# Substitutions in a minibinder against bacterial adenylyl-sulfate kinase

This site on bacterial adenylyl-sulfate kinase posed a mixed chemical problem: hydrophobic side chains lay among charged residues and exposed backbone groups, many on loops. A binder had to cover the nonpolar surface without stranding its polar neighbours. All structures and binding outcomes here were computed rather than measured.

Target sequence: MDGRLYWITGLSGAGKTTIGNLLYTYLKGKYPNTVIFDGDALRQAFGNDLGYSAEDRFQCAMRYARLCRLLVEQDIHVVCCTISMFDQVREWNRRNIENYSEIYIEVPLAVLEERNQKNLYRDVKDGKREDVVGMDLKLQLPENPDIRLVNDGTRTPEEMCQVLIGELAKERQ

Starting binder sequence: GLAELKAEYQRLKNEMHAETKPLMEENQTVEVILRKPLSGKKRKRYQRRYLQLDRMFNKSKGYYKKKMAKVKAKIDAAEAAQ

The predicted pose of the binder on its target:
């Protein structure tokens, strides 16, 4: 079995597609049977039938996982850039895809806060003060990815991709 | 005509996706922020923003789903008449 899934996950704006394209270029030089997917391209390929509710995003994530498995089983190297923050999907990948590398691009809290600062007070005039008891936090962040890349802006995408390649080489030993 | 109705349905769906996507994306960012240690004041502010974004998402989705249902009914009626 030569094929492998490189599942690159993270929040919007984490650098998934940028890092994914660099990894793809590297892998394509070694493995002619290499492809890349990202979430927007995949949504278009499936006809933009699903929206952005948690239910629709879960269906997208499982759809992508099953497609990736089909290709890996045919000895294709698949770089898949997706948010897909669901424990059930990542667990399915580990159980059902023999050669699976889970890559999480993490943006530090300080960077996330800085990016969201202007939005935090938007539409304050509506002013409803709701009790937060029972608030349903829906994201299931990767707690134990195979590779964790921290994107704090101190490295270029090329430097980050070199770290990723080095980590992938360790996995294959 | 039928073709115009089907095009309007697709246009409404595309508009709904364009409006709801950034709300979902910011809401996910706020949710990650809320998982970290925060001062009590800052935590309450992000909690309010999270709930506000969730309400805006559901309001947008509801608005477009209602309009899409009306167009769908016209499509169904037109197809039944053929």
């Amino acid at each position: 079995m030569d094929g492998r899934l490189y599942w690159i996950t993270g929040l919007s704006g984490a650098g998934k597609t940028t890092i994914g394209n660099l990894l793809y270029t590297y892998l394509k030089g070694k493995y002619p049977n290499t492809v890349i997917f990202d979430g927007d391209a995949l949504r278009q390929a499936f006809g933009n039938d699903l929206g952005y509710s948690a239910e629709d995003r879960f269906q997208c994530a499982m759809r992508y996982a099953r497609l990736c498995r089909l290709l890996v089983e045919q000895d294709i190297h698949v770089v898949c850039c997706t948010i897909s923050m669901f424990d059930q999907v990542r667990e399915w990948n580990r159980r059902n895809i023999e050669n699976y590398s889970e890559i999480y691009i993490e943006v530090p809290l300080a960077v996330l806060e800085e990016r969201n600062q202007k939005n935090l007070y938007r539409d304050v005039k509506d002013g409803k003060r709701e009790d937060v008891v029972g608030m349903d936090l829906k994201l299931q962040l990767p707690e134990n990815p195979d590779i964790r890349l921290v994107n704090d802006g101190t490295r270029t995408p090329e430097e980050m991709c070199q770290v990723l390649i080095g980590e992938l080489a360790k996995e294959r030993q | 005509g039928l073709a115009e109705l089907k095009a309007e349905y697709q246009r409404l769906k595309n508009e709904m996706h364009a409006e709801t996507k950034p709300l979902m994306e910011e809401n996910q960012t706020v949710e990650v922020i809320l998982r970290k240690p925060l001062s009590g004041k800052k935590r309450k502010r992000y909690q309010r923003r999270y709930l506000q974004l969730d309400r805006m998402f559901n309001k947008s989705k509801g608005y477009y789903k209602k309009k899409m249902a009306k167009v769908k009914a016209k499509i169904d009626a037109a197809e039944a008449a053929q």

The 82-residue binder met the target with two helices and their connecting loop. Each mutant was built on the running best and compared with it, and only improvements were carried forward. Substituted residues always belonged to the binder, and their contact partners to the target.

1. His17 to Asn was paired with Arg45 to Ala. His17, on the first helix, had touched Gly51 and Tyr52, and Arg45, on the second, Leu120 and Tyr121. As a result of the pair, predicted affinity was gained, and both were kept. Asn17 retained only Tyr52, Ala45 retained both partners, and binder Arg49 gained a salt bridge to target Asp123. Smaller side chains may have fitted more easily, but neither substitution was isolated.

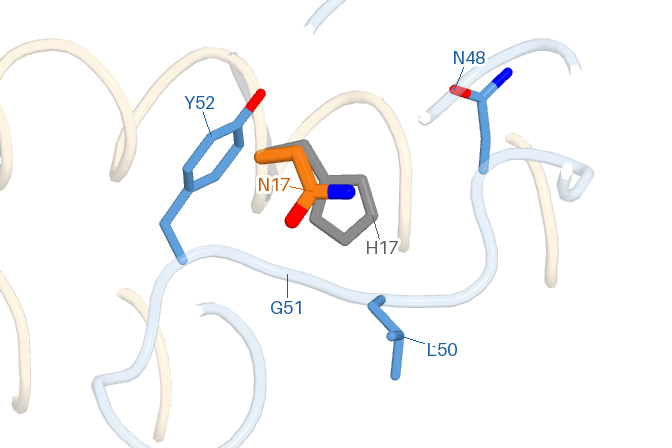
His17 to Asn, with the old side chain gray, the new orange, and target Asn48, Leu50, Gly51 and Tyr52 blue. The close-ups each come from a single predicted structure, whose polar contacts are dashed; some don't hold up in repeat predictions, and the text doesn't count them.

2. Lys13 to Tyr and Glu26 to Val altered the first helix, where Lys13 had grazed Asn48 and Asp49 and Glu26 had rested against Asn119. For predicted binding, the pair was severely detrimental. No reliable bound arrangement emerged, leaving no contacts to explain the loss.

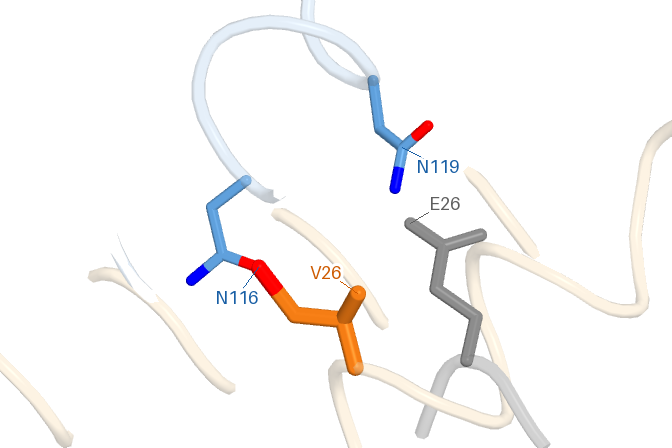
Glu26 to Val beside target Asn116 and Asn119.

3. Lys36 to His changed a loop residue lying against Leu109. It yielded a binder predicted to be tighter and was carried forward. His36 kept that contact, while binder Leu38 also reached Leu109 and binder Arg48 met target Arg129. A compact, mostly neutral ring may have suited the leucine better than a flexible cation.

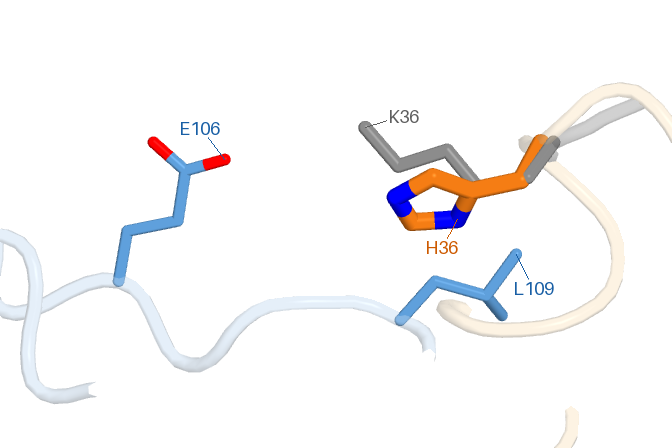
Lys36 to His beside target Glu106 and Leu109.

4. Arg49 to Met replaced a second-helix residue that had hydrogen-bonded to the Asn119 and Arg122 backbones, touched Leu120 and formed a salt bridge with Asp123. In summary, the predicted change was neutral. Met49 lay against Asn119 and Leu120, and binder Gln52 gained a hydrogen bond to Asp123, perhaps offsetting the lost polar contacts.

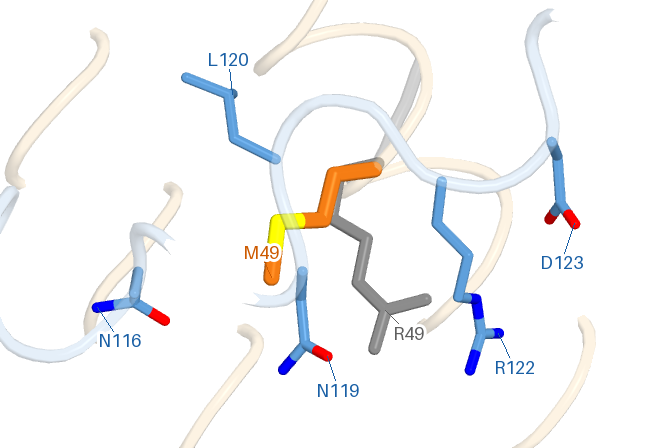
Arg49 to Met among target Asn119, Leu120, Arg122 and Asp123.

5. Asn17 to Met, Ile33 to Asn and Gln47 to Tyr came together. Asn17 had touched Tyr52; Ile33, Leu109, Leu112 and Glu113; and Gln47, Val132 and Met135. The mutant's modelled grip loosened sharply. Met17 and Tyr47 kept their partners, Tyr47 adding Asp131, but Asn33 hardly reached its patch. A short polar amide facing two leucines was the likeliest cause, though it was not tested alone.

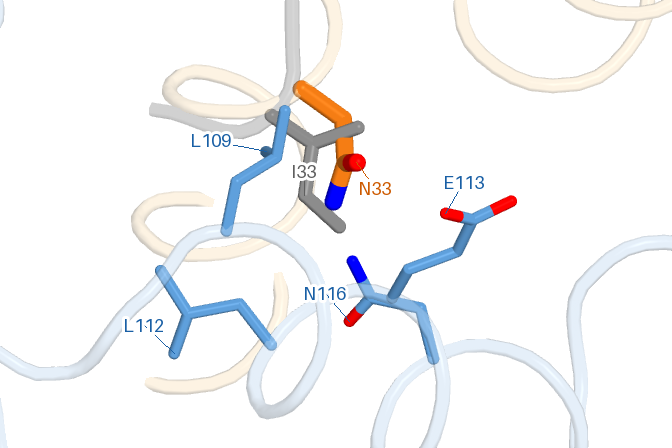
Ile33 to Asn facing target Leu109, Leu112 and Glu113.

6. Lys13 to Met, Thr29 to Ile and Val32 to Tyr lay along the first helix. Lys13 had contacted Asp49; Thr29, Leu112; and Val32, Leu11, Leu112 and Leu141. Predicted affinity rose as a result, and this mutant became the running best. All three kept their partners, while binder Gln10 and Asn17 gained hydrogen bonds to the target backbone at Asn48 and Leu50, respectively. Better seating against that loop may have contributed.

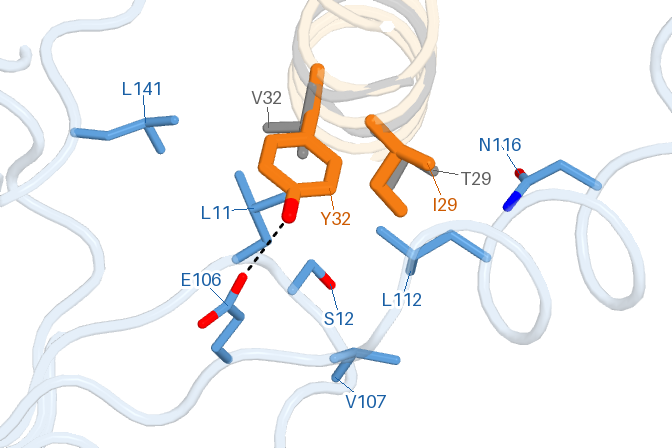
Val32 to Tyr and Thr29 to Ile near target Leu11, Leu112 and Leu141.

7. Ile33 to Leu accompanied Gln47 to Arg and Gln52 to Met. Ile33 had covered Leu109, Leu112 and Glu113, Gln47 had touched Met135, and Gln52 had hydrogen-bonded to the Asp123 backbone. As far as computed binding went, the set was neutral. Leu33 preserved its packing, Arg47 added Val132, and Met52 made no lasting contact. Leucine apparently supplied much the same nonpolar surface as isoleucine.

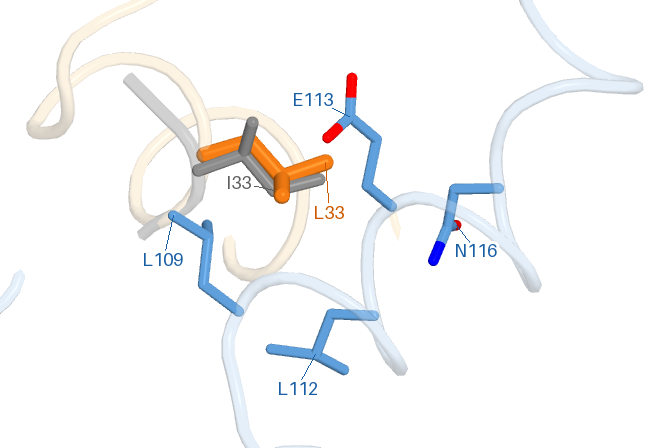
Ile33 to Leu facing target Leu109, Leu112 and Glu113.

8. Glu25 to Asp, Gln47 to Ile and Arg49 to Tyr were combined. Glu25 had hydrogen-bonded to Ser12, Gln47 had touched Met135, and Arg49 had engaged Asn119, Leu120, Arg122 and Asp123. They yielded a binder predicted to be far looser, with no dependable placement on the target. The shorter acid may have fallen short of Ser12, or the ring may have fitted poorly, but the cause remained unresolved.

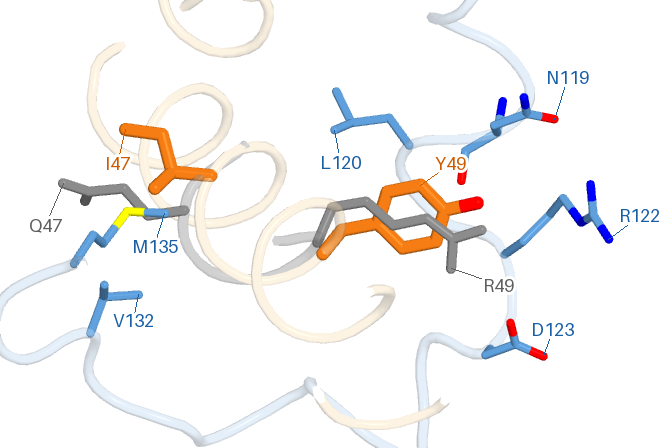
Arg49 to Tyr and Gln47 to Ile, overlaid on the earlier design's pose, near target Asn119, Asp123 and Met135.

9. Asn17 to Tyr was paired with Arg35 to Trp. Asn17 had touched Tyr52 and hydrogen-bonded to the Leu50 backbone, and Arg35 had bonded to that of Leu139. The prediction amounted to a large setback. Both rings gained packing partners and Tyr17 bonded to the Asn48 backbone, but the original bonds disappeared, as did contacts from binder Gln10 and Met13. The added bulk may have unseated the first helix.

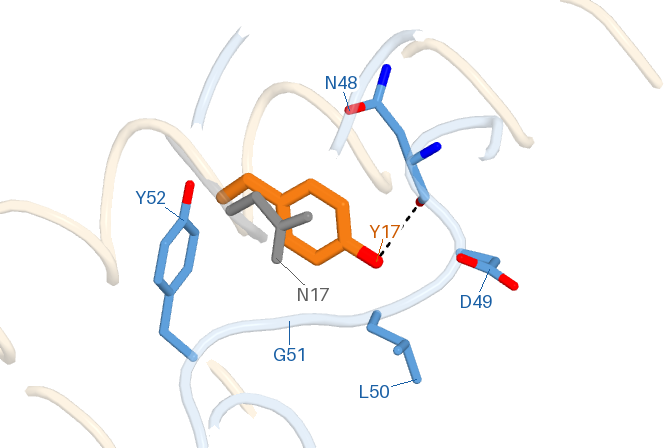
Asn17 to Tyr beside the target loop from Asn48 to Tyr52.

10. Ile29 to Thr restored the starting residue at a position touching Leu112. The modelled grip neither tightened nor loosened, so Ile29 stayed. Thr29 made the same contact, suggesting that either β-branched side chain sufficed.

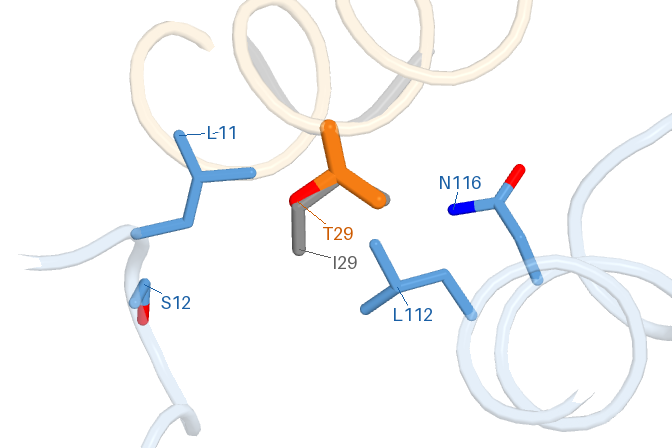
Ile29 to Thr near target Leu112 and Asn116.

11. Tyr50 to Val and Phe57 to Ser replaced second-helix rings, the former against Met135 and the latter against Tyr52 and Ser53. Predicted affinity was lost as a result. Val50 still reached Met135, whereas Ser57 had no stable partner. Uncovering target Tyr52 was a plausible cause, although Val50 could have contributed.

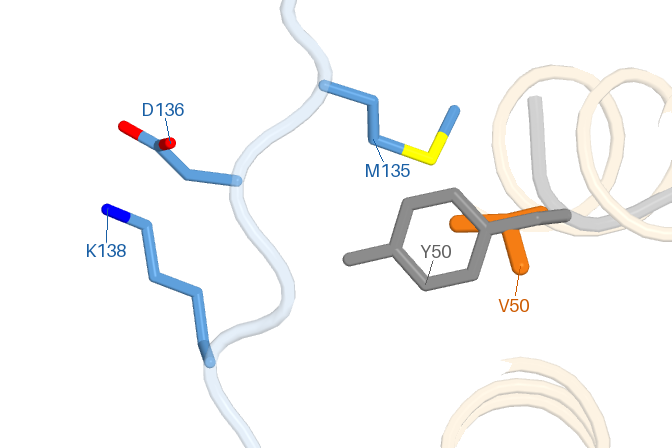
Tyr50 to Val near target Met135, Asp136 and Lys138.

12. Ile33 to Arg, Arg35 to Met and Arg49 to Lys came together. Ile33 had met Leu109, Leu112 and Glu113; Arg35, Leu139; and Arg49, Asn119, Leu120, Arg122 and Asp123. For predicted binding, the combination was neutral. Arg33 kept Leu109 and Glu113, Met35 exchanged a backbone hydrogen bond for contact with Leu141, and Lys49 kept only the Asp123 salt bridge. The aliphatic stem of Arg33 may have partly stood in for isoleucine.

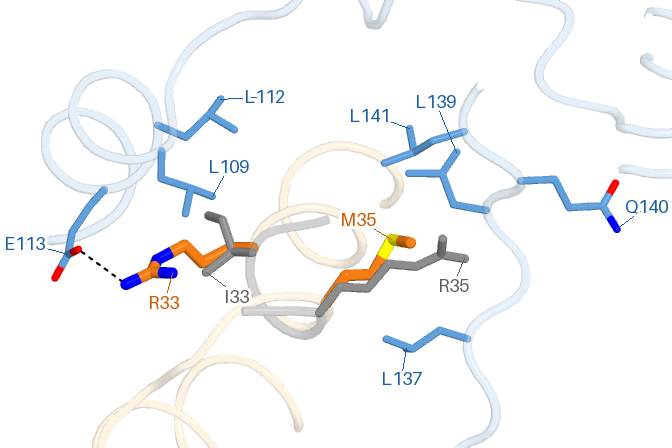
Ile33 to Arg and Arg35 to Met near target Leu109, Glu113, Leu139 and Leu141.

13. Gln28 to Tyr and Tyr46 to Ala changed residues touching Leu139 and Leu120, respectively. They yielded a binder computed to be about equivalent to the running best. Tyr28 added Leu11, Ile83 and a hydrogen bond to Arg57, while Ala46 still met Leu120. Binder Glu26, Ala45 and Arg49 each lost a contact, so gains and losses may have cancelled.

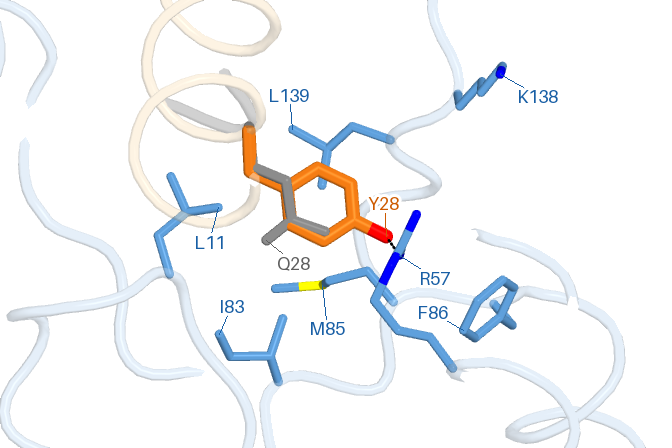
Gln28 to Tyr among target Leu11, Arg57, Ile83 and Leu139.

14. Tyr32 to Val restored the starting residue facing Leu11, Leu112 and Leu141. The prediction amounted to a neutral change, and Tyr32 stayed. Valine reached the same leucines, so the ring appeared dispensable. With Ile29 also individually replaceable, the sixth mutant's gain may have come from Met13, although that substitution was never isolated.

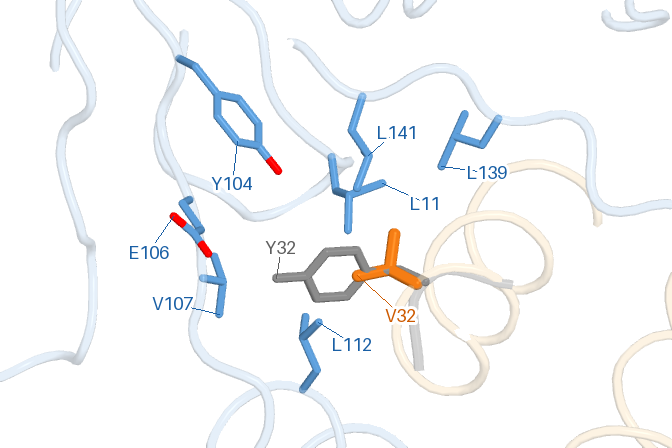
Tyr32 to Val among target Leu11, Leu112 and Leu141.

15. Gln47 to Lys and Leu51 to Asn altered the second helix, where Gln47 had touched Met135 and Leu51 had touched Glu130 and Val132. The predicted grip was essentially unchanged. Lys47 kept Met135 and Asn51 shifted to Val133, suggesting that this target loop accommodated varied side chains.

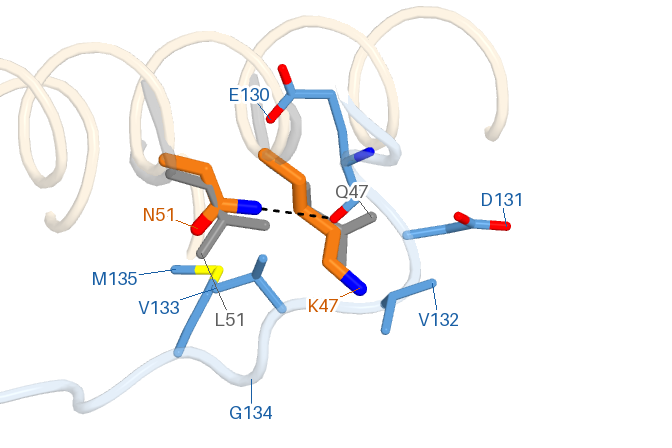
Leu51 to Asn and Gln47 to Lys along target Glu130 through Met135.

16. Tyr46 to Lys, Leu51 to Phe and Phe57 to Leu were combined. Tyr46 had contacted Leu120; Leu51, Glu130 and Val132; and Phe57, Tyr52 and Ser53. Computed affinity fell as a result. Lys46 traded its packing for a hydrogen bond to Asn116, Phe51 moved to Gly134 and Met135, and Leu57 held no consistent contact. Loss of the Phe57 ring was again a plausible but unisolated cause.

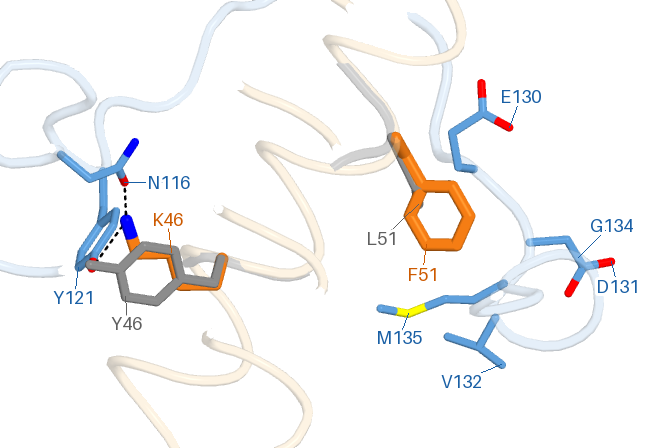
Leu51 to Phe and Tyr46 to Lys near target Asn116, Gly134 and Met135.

17. Gln10 to Asn accompanied Lys21 to Ile and Gln52 to Ile. The glutamines had hydrogen-bonded to the Asn48 and Asp123 backbones, respectively, while Lys21 had touched Tyr52 and formed a salt bridge with Asp40. For predicted binding, the set was strongly detrimental. Ile21 kept Tyr52, but all three polar links vanished. Because the seventh mutant had tolerated losing the Gln52 bond, the first-helix losses seemed the likelier cause.

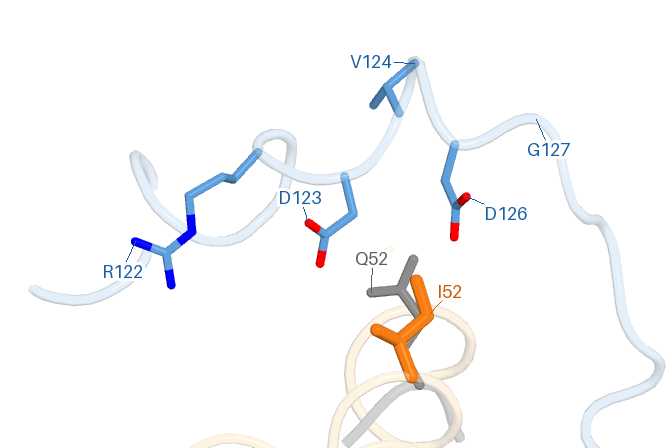
Gln52 to Ile near target Arg122, Asp123 and Asp126.

The best design overall was the sixth mutant, which was predicted to bind far better than the start. It carried Lys13 to Met, His17 to Asn, Thr29 to Ile, Val32 to Tyr, Lys36 to His and Arg45 to Ala.

Final binder sequence: GLAELKAEYQRLMNEMNAETKPLMEENQIVEYILRHPLSGKKRKAYQRRYLQLDRMFNKSKGYYKKKMAKVKAKIDAAEAAQ

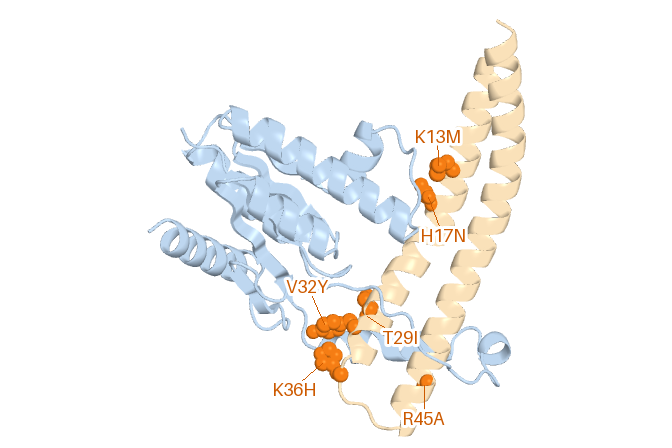
The final complex, with the target pale blue, the binder pale orange and side chains differing from the start as orange spheres.

The predictions favored a binder with nonpolar packing flanked by polar anchors, though most evidence came from combined substitutions. Against the target's leucines, they accepted Thr or Ile at binder position 29, Val or Tyr at 32, and a substantial aliphatic portion at 33, and they preferred His to Lys at 36. Around the target loop from Asn48 to Tyr52, they favored binder Met13, hydrogen-bonding amides at 10 and 17, and an aromatic ring at 57. The favored design also kept binder Lys21 paired with target Asp40, Glu25 with Ser12, and Glu31 with the Lys138 and Leu139 backbones, although Glu31 was never varied.

Binder positions 47, 49, 51 and 52 tolerated some replacements without predicted gain. The predictions disfavored combinations that placed a short polar residue at 33, removed the ring at 57, put bulky rings at 17 and 35, paired Tyr13 with Val26, or altered the polar anchors at 10, 21 and 25.